# Designing a minibinder against a Slackia DUF3343 protein

How can a small helical protein grip a surface that is partly oily and partly polar? On the DUF3343 domain-containing protein from Slackia, the site spans strands and helices where nonpolar side chains lie beside charged groups and backbone amides. A binder has to cover the first kind without leaving the others buried and unpaired.

Target sequence: MTEDNFDISPFGDVRFVVTFPNTTSAMAFAAACEQNGVAGRLVPIPQSMHAGCGQAWSAPLSARAALQAVLAKPEVNYNECTIFEF

Starting binder, 75 residues: SELREIFRLAGLQISGRASPEARELLLKLLIRYIKEDRNKEIIKFLIDIVEEAAGEKIPPEVRRAIEEWKKRQAQ

A model of the two together, with the target as the first chain:
Amino acid sequence: MTEDNFDISPFGDVRFVVTFPNTTSAMAFAAACEQNGVAGRLVPIPQSMHAGCGQAWSAPLSARAALQAVLAKPEVNYNECTIFEF
Amino acid sequence: SELREIFRLAGLQISGRASPEARELLLKLLIRYIKEDRNKEIIKFLIDIVEEAAGEKIPPEVRRAIEEWKKRQAQ
Repeated sequence: MTEDNFDISPFGDVRFVVTFPNTTSAMAFAAACEQNGVAGRLVPIPQSMHAGCGQAWSAPLSARAALQAVLAKPEVNYNECTIFEF
Repeated sequence: SELREIFRLAGLQISGRASPEARELLLKLLIRYIKEDRNKEIIKFLIDIVEEAAGEKIPPEVRRAIEEWKKRQAQ
């Protein structure tokens, strides 16, 4: 945020959503996020998305840098990170 | 839809999993939105994503377009 004073909520309720192939991967990812102070939580996967696990990690856009650090870890296992409007 | 594709490409960029082709498509969409001066919120969002991936090179023509767009917003 370079103090450009632009309204940063142009899309309503928009968050990062990370999906997983299975529950074990989702739980491990959530633990990594908690250990690293990443805002967010596991939520039911949005109905319009498909994944192997019915849970996804939802994080506010403000958590981008912390989330990216966890996503870059070689030991985490996830399908994809996308942005979703709730 | 195009918005959903933009969000998908942005997510790939943020996670570091964007192929060179996906990165190129995201940049082309940004340039198109800047030129058409459509949804200002989408343009701002894409610029934030592109600039926050500072470890990745931004082609000079894209950087110039971003800077020009920002100047227009500041007036």

All structures and outcomes here are computed, with each predicted complex judged at its interface, and none is measured. Each variant is made from the baseline, the best design so far, and its mutations are carried forward only if it becomes the new baseline. Mutations always refer to the binder.

## I14L

Binder I14, in helix 1, packs against target F16, R64 and Q68, and its backbone hydrogen-bonds to Q68. With leucine here, predicted binding is reduced, and the complex cannot be modelled with confidence. Leucine branches farther from the backbone than isoleucine, a shape that may fit poorly in this particular setting.

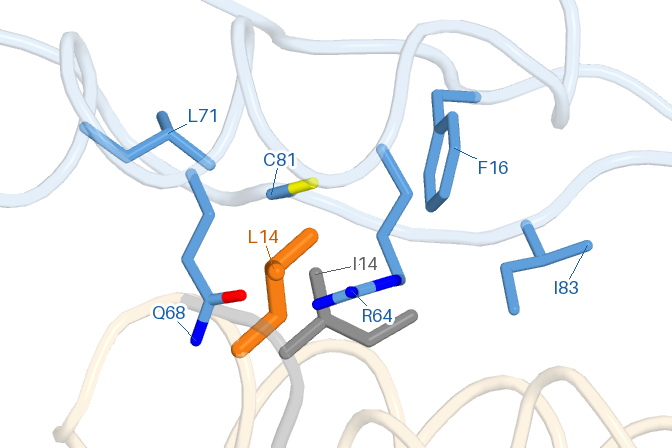
I14L is shown with target F16, R64, Q68 and L71, with the old side chain gray, the new one orange and target residues blue. In every panel, a dashed line is a polar contact in that particular model; the text goes by what most predictions agree on, which may be fewer bonds.

## S15D + K44Q

Binder S15 in helix 1 grazes target L71, Y78 and C81, while K44 in helix 3 brushes target F6. The pair reduces predicted binding and leaves the binder's placement uncertain. A carboxylate beside largely nonpolar groups could be costly, but neither mutation is tested alone.

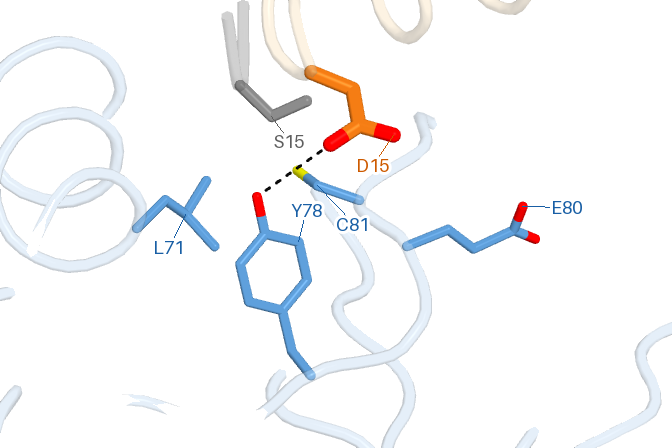
S15D is shown with target L71, Y78, E80 and C81.

## I14L + K44S + E52D

Binder I14 lies against target F16, R64 and Q68, and K44 is just in reach of target F6. In helix 3, E52 packs on target R64 and forms a salt bridge with it. Predicted binding is reduced, with no reliable pose. Aspartate's shorter reach might strain the bridge, although I14L alone already gives this result.

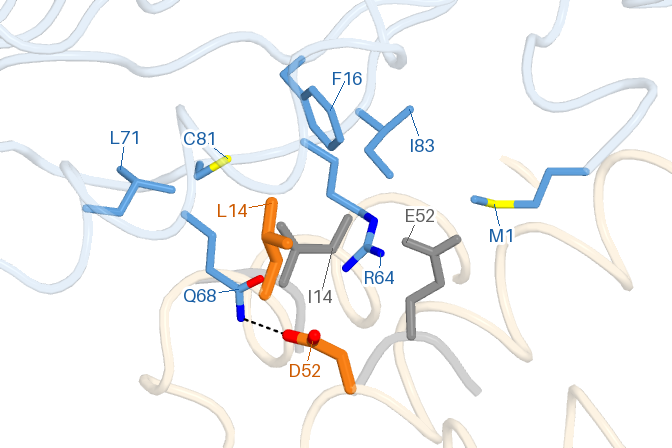
I14L and E52D are shown with target residues including F16, R64 and Q68.

## G11A + I42D

Binder G11 in helix 1 lightly contacts target C81, T82 and I83, and I42 in helix 3 rests on target F11. This variant shows reduced predicted binding and no dependable complex. The added methyl could crowd the target's strand, or the aspartate could sit badly against an aromatic ring.

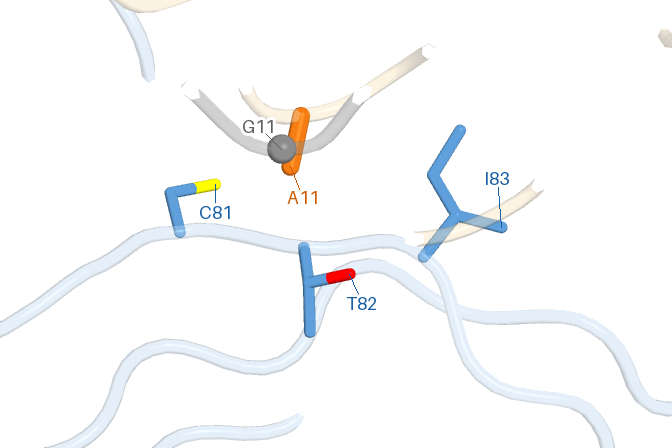
G11A is shown with target C81, T82 and I83.

## I14L + R23E

The change at binder I14, next to target F16, R64 and Q68, now comes with a charge reversal at R23, a helix 2 residue without lasting target contact. Predicted binding is again reduced and the pose unresolved. Evidently R23E does not rescue the leucine.

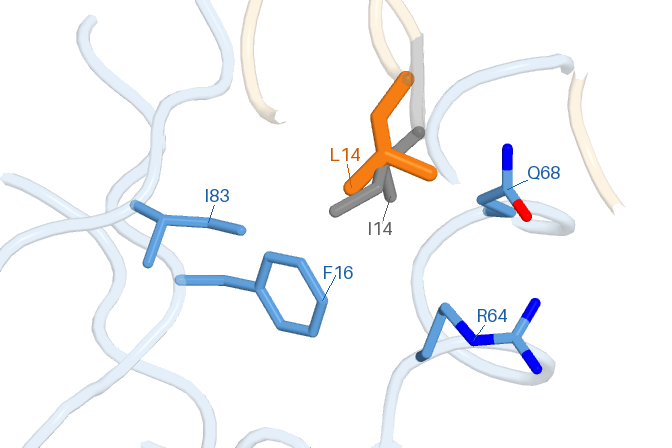
I14L is shown with target F16, R64, Q68 and I83.

## R8S + I14A

In helix 1, binder R8 skims target T82, and I14 sits against target F16, R64 and Q68. Shortening both reduces predicted binding, and no trustworthy pose emerges. Alanine probably leaves too much space at position 14, though R8S may contribute.

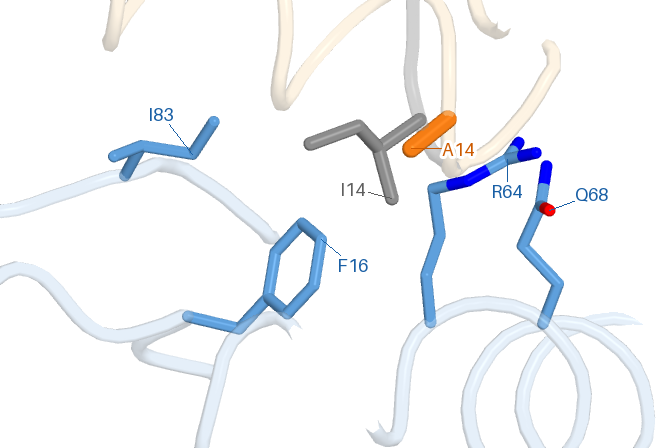
I14A is shown with target F16, R64, Q68 and I83.

## D37S + D48E

Neither binder D37, in a loop, nor D48, in helix 3, makes a persistent contact with the target. Predicted binding is greatly improved, and this variant becomes the baseline.

S37 stays clear of the target, while E48 just reaches target R64. Binder F7 loses its packing on target F11, and E52 its packing on R64. Glutamate reaches farther and suits a helix better than aspartate, but the contacts do not explain so large a gain, and neither mutation can be credited alone.

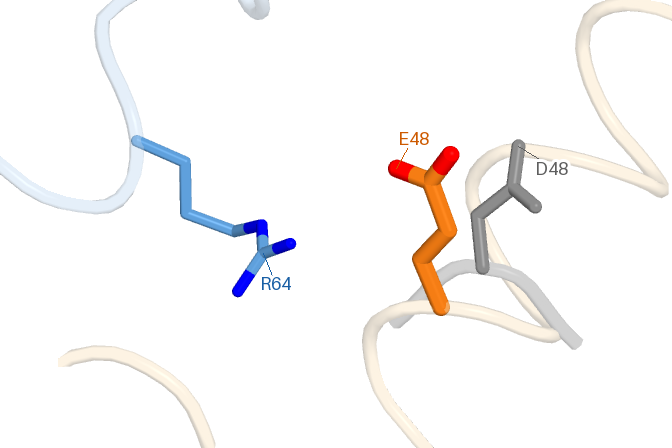
D48E is shown with target R64.

## F7H + S37Y + F45L

Binder F7 in helix 1 packs on target V14 and I83, S37 has no regular partner, and F45 in helix 3 covers target F16, L61 and I83. Together these mutations reduce predicted binding.

The binder shifts. H7 meets target I83 and E85 but not V14, which binder I42 now touches. L45 keeps the old contacts and adds target R64, and Y37 contributes none. The smaller, more polar histidine may be a poorer cover for this nonpolar patch.

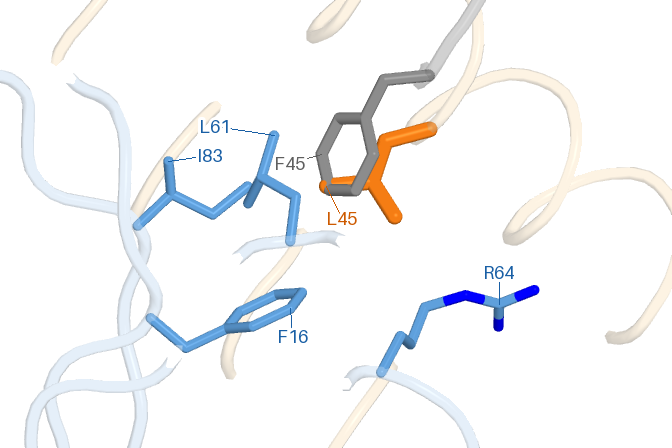
F45L is shown with target F16, L61, R64 and I83.

## F45M

The ring of binder F45 lies on target F16, L61 and I83. Methionine leaves predicted binding essentially unchanged, so the baseline stands. M45 reaches the same residues, and binder I14 gains packing on target L71 and C81. A flexible nonpolar chain apparently serves as well as a ring.

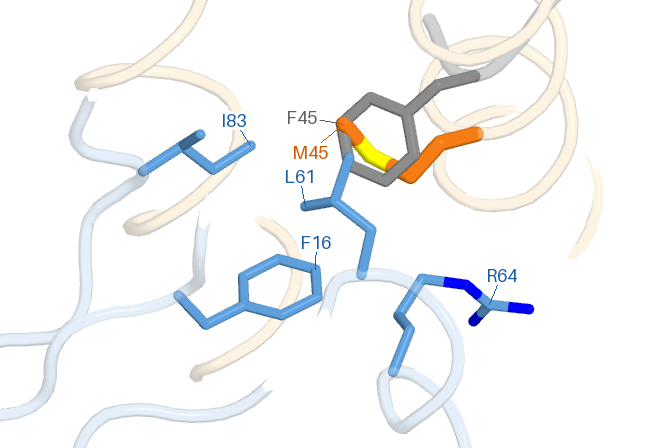
F45M is shown with target F16, L61, R64 and I83.

## R8E + E36N + F45L

Binder R8 only brushes target T82, E36 in helix 2 has no steady partner, and F45 contacts target F16, L61 and I83. Here predicted binding is reduced.

E8 grazes target C81 and T82, N36 stays off the interface, and L45 loses target I83. That loss may matter, as may the charge reversal at position 8, but the variant does not show that position 45 needs bulk.

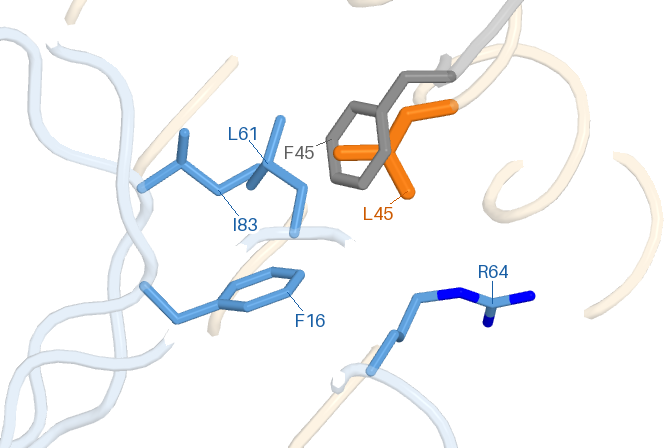
F45L is shown with target F16, L61, R64 and I83.

## F7Y

Binder F7 rests on target V14 and I83. Adding a hydroxyl to its ring improves predicted binding, and F7Y joins the baseline. Y7 keeps the same partners, while binder F45 gains packing on target R64. No new hydrogen bond appears, so a small adjustment in packing is a plausible cause.

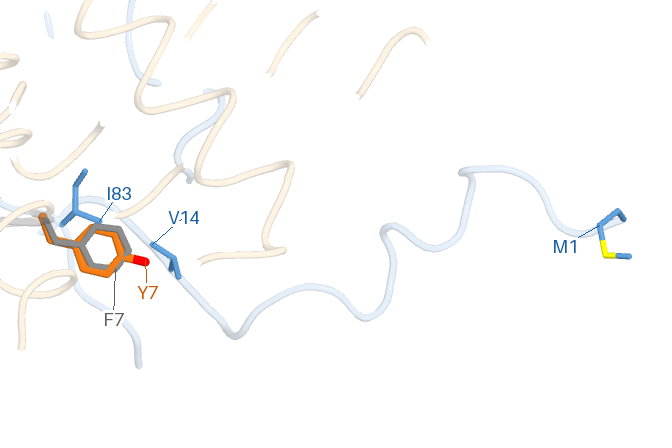
F7Y is shown with target M1, V14 and I83.

## R17Y + N39W

Both positions are in binder loops. R17 packs on target Y78 and hydrogen-bonds to it and to the backbone of target N79, whereas N39 scarcely reaches target P10. Predicted binding is sharply reduced, and the model finds no convincing arrangement. Tyrosine probably cannot reproduce arginine's flexible reach and hydrogen bonds, though the bulky tryptophan could also interfere.

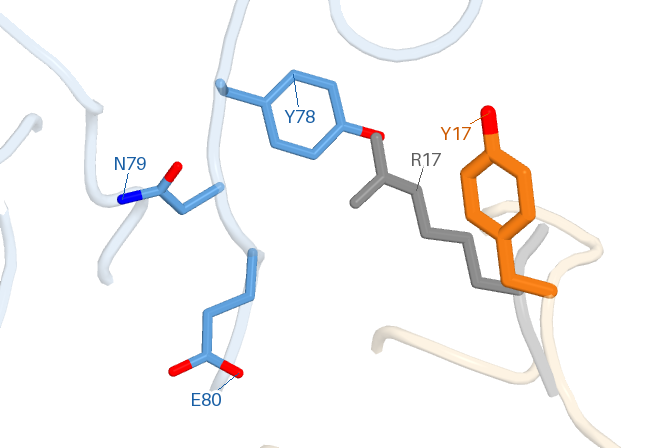
R17Y is shown with target Y78, N79 and E80, with the variant laid onto the earlier design's pose.

## Y7L + K40N

Binder Y7 covers target V14 and I83, and K40 in helix 3 has no sustained target contact. The result is reduced predicted binding. L7 holds target I83 but loses V14, and N40 remains uninvolved. Leucine may offer less useful surface than a six-membered ring, although the asparagine's effect is not separated out.

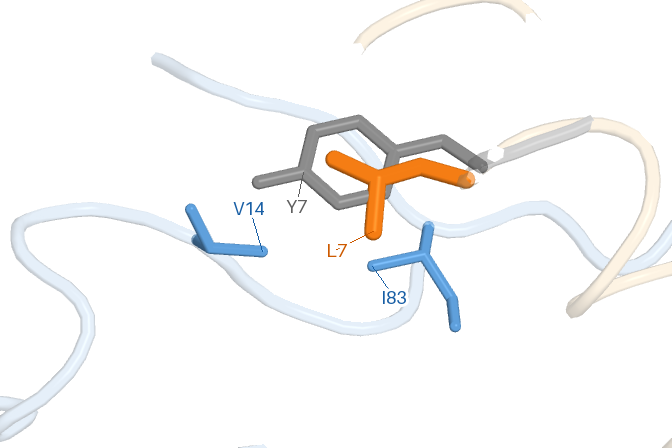
Y7L is shown with target V14 and I83.

## L3R + Y7F + F45V

Binder L3 in helix 1 has no stable target contact, Y7 lies on target V14 and I83, and F45 packs against target F16, L61, R64 and I83. Predicted binding is improved, making this the new baseline.

The binder settles into a different pose. R3 packs on target F6 and I8 and forms a salt bridge with target E85. F7 packs on target I83, and its backbone hydrogen-bonds to target T82 and the I83 backbone. V45 retains target F16, L61 and R64.

Elsewhere, binder E2, A10 and I14 gain packing on target F6, I83 and L71, respectively. The hydrogen bonds from binder I14 to target Q68 and from binder R17 to target Y78 disappear, as does the contact of binder E41 with target F11. The new charge pair and a smaller side chain at 45 may together favor this pose, but their shares are unknown.

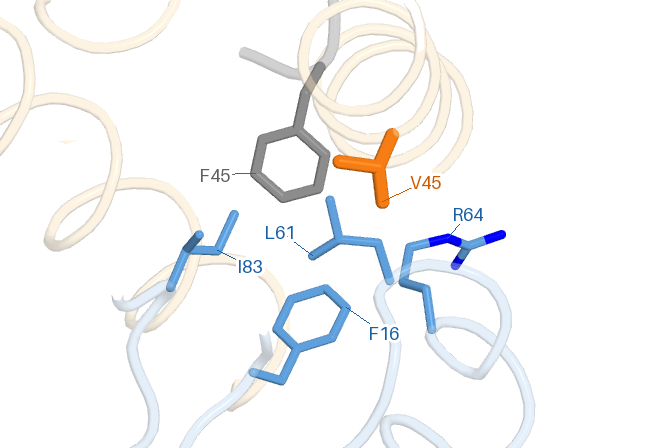
F45V is shown with target F16, L61, R64 and I83.

## E41S

Binder E41, in helix 3, packs against target L61. With serine, predicted binding is about the same, and the baseline keeps E41. S41 only grazes L61, suggesting that neither this packing nor the charge contributes much.

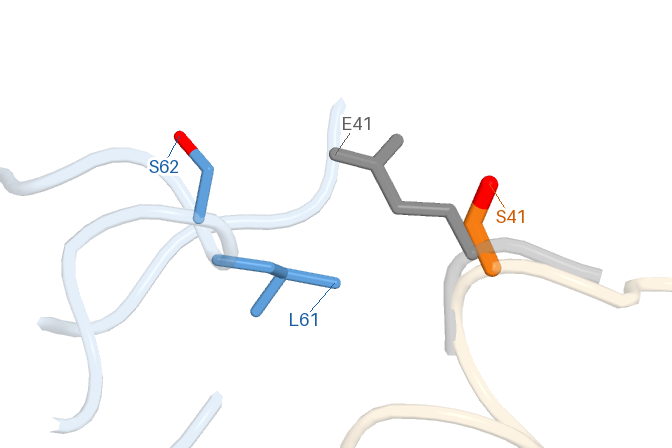
E41S is shown with target L61 and S62.

## F7W + I14V

Binder F7 packs on target I83 and uses its backbone to bond with target T82 and I83. Binder I14 nestles among target F16, R64, Q68, L71 and C81. These mutations greatly reduce predicted binding.

W7 packs on target I83 and E85 and hydrogen-bonds to E85, but the earlier backbone bonds are gone. V14 of the binder keeps only target F16 and Q68, regaining the backbone bond to Q68. Binder E2 and R3 both lose target F6, and R3 also loses target I8. Some contacts are gained, including the bond from binder R17 to target Y78. An oversized ring may displace helix 1 while valine underfills its pocket.

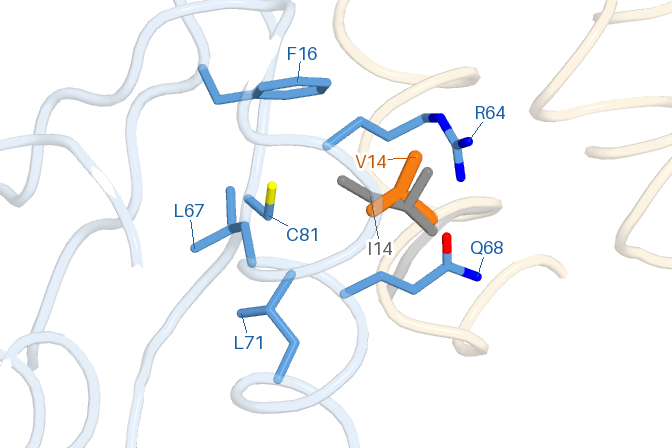
I14V is shown with target residues including F16, R64, Q68, L71 and C81.

## R17K

Binder R17 lies against target Y78 and hydrogen-bonds to the backbone of target N79. Predicted binding is effectively unchanged by lysine, and R17 stays in the baseline. K17 preserves both interactions, though binder I14 loses its packing on target R64. A long chain with a positive, hydrogen-donating tip seems sufficient.

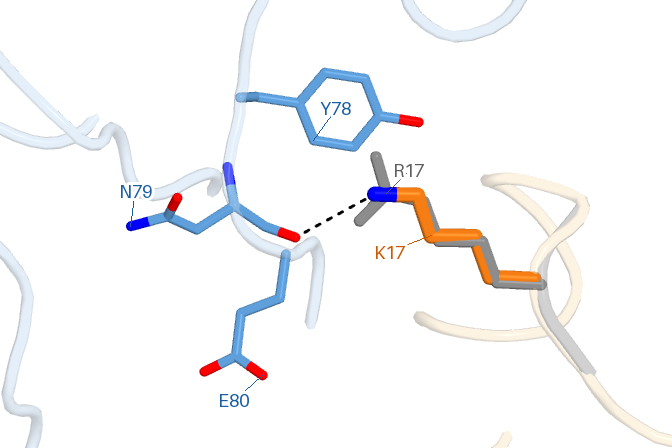
R17K is shown with target Y78, N79 and E80.

## I6L + I14L + S15G

In helix 1, binder I6 has no consistent target contact, I14 packs on target F16, R64, Q68, L71 and C81, and S15 rests on target Y78. The combination improves predicted binding and becomes the baseline.

L6 remains off the interface, L14 keeps all the old partners except C81, and G15 lightly touches target L71 and Y78. Binder R3 and F7 gain packing on target E85, and binder R17 recovers its hydrogen bond to target Y78. Binder A10 loses target I83, and E52 loses its salt bridge to target R64.

I14L reduced predicted binding in the starting design, so context appears to matter. The shifted pose or the room freed by glycine may accommodate leucine, but no variant separates these possibilities.

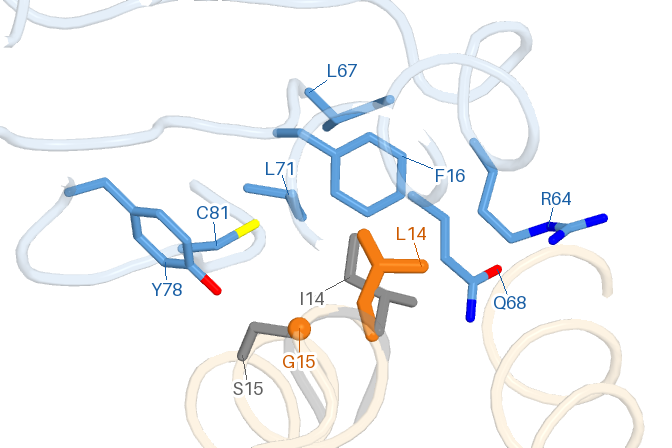
I14L and S15G are shown with target residues including F16, R64, Q68, L71 and Y78.

## The best design

This last baseline is the best overall, with a confidently modelled interface and predicted binding greatly improved over the start. It carries L3R + I6L + I14L + S15G + D37S + F45V + D48E, with position 7 back at phenylalanine.

Final sequence: SERRELFRLAGLQLGGRASPEARELLLKLLIRYIKESRNKEIIKVLIEIVEEAAGEKIPPEVRRAIEEWKKRQAQ

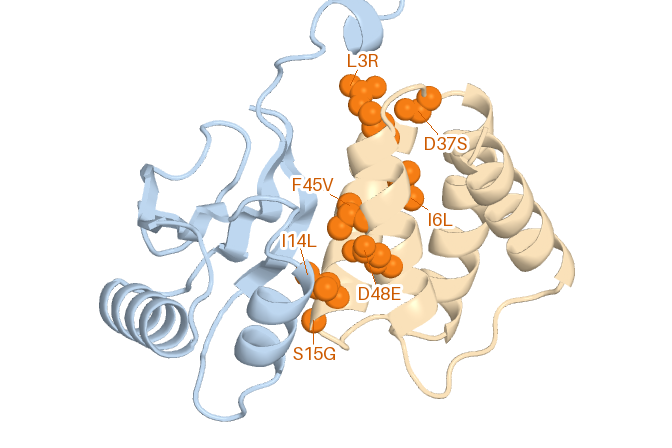
The final complex is shown with the target pale blue, the binder pale orange and side chains that differ from the start as orange spheres.

## What this target wants from a binder

The predictions favor a nonpolar center around target F16. Binder position 14 fills the space among target F16, R64, Q68 and L71 with isoleucine or, in the right surroundings, leucine. Position 45 meets target F16, L61 and R64, and can be phenylalanine, methionine or valine, depending on the pose. Binder I49 adds packing on target F16 and R64, and I42 covers target V14. At binder position 7, phenylalanine or tyrosine is favored against target I83.

Around this center, the models favor long charged side chains. Binder R3 pairs with target E85, R38 with target D7, and E48 with target R64. Position 17 takes arginine or lysine to lie along target Y78 and bond to the N79 backbone, while position 41 is more forgiving.

The predictions argue against shrinking binder position 14, placing histidine, leucine or tryptophan at 7, tyrosine at 17, or aspartate at 15 or 42. Each of these was tried only alongside other mutations, so these warnings are inferences, and a side chain disfavored in one design may still suit another.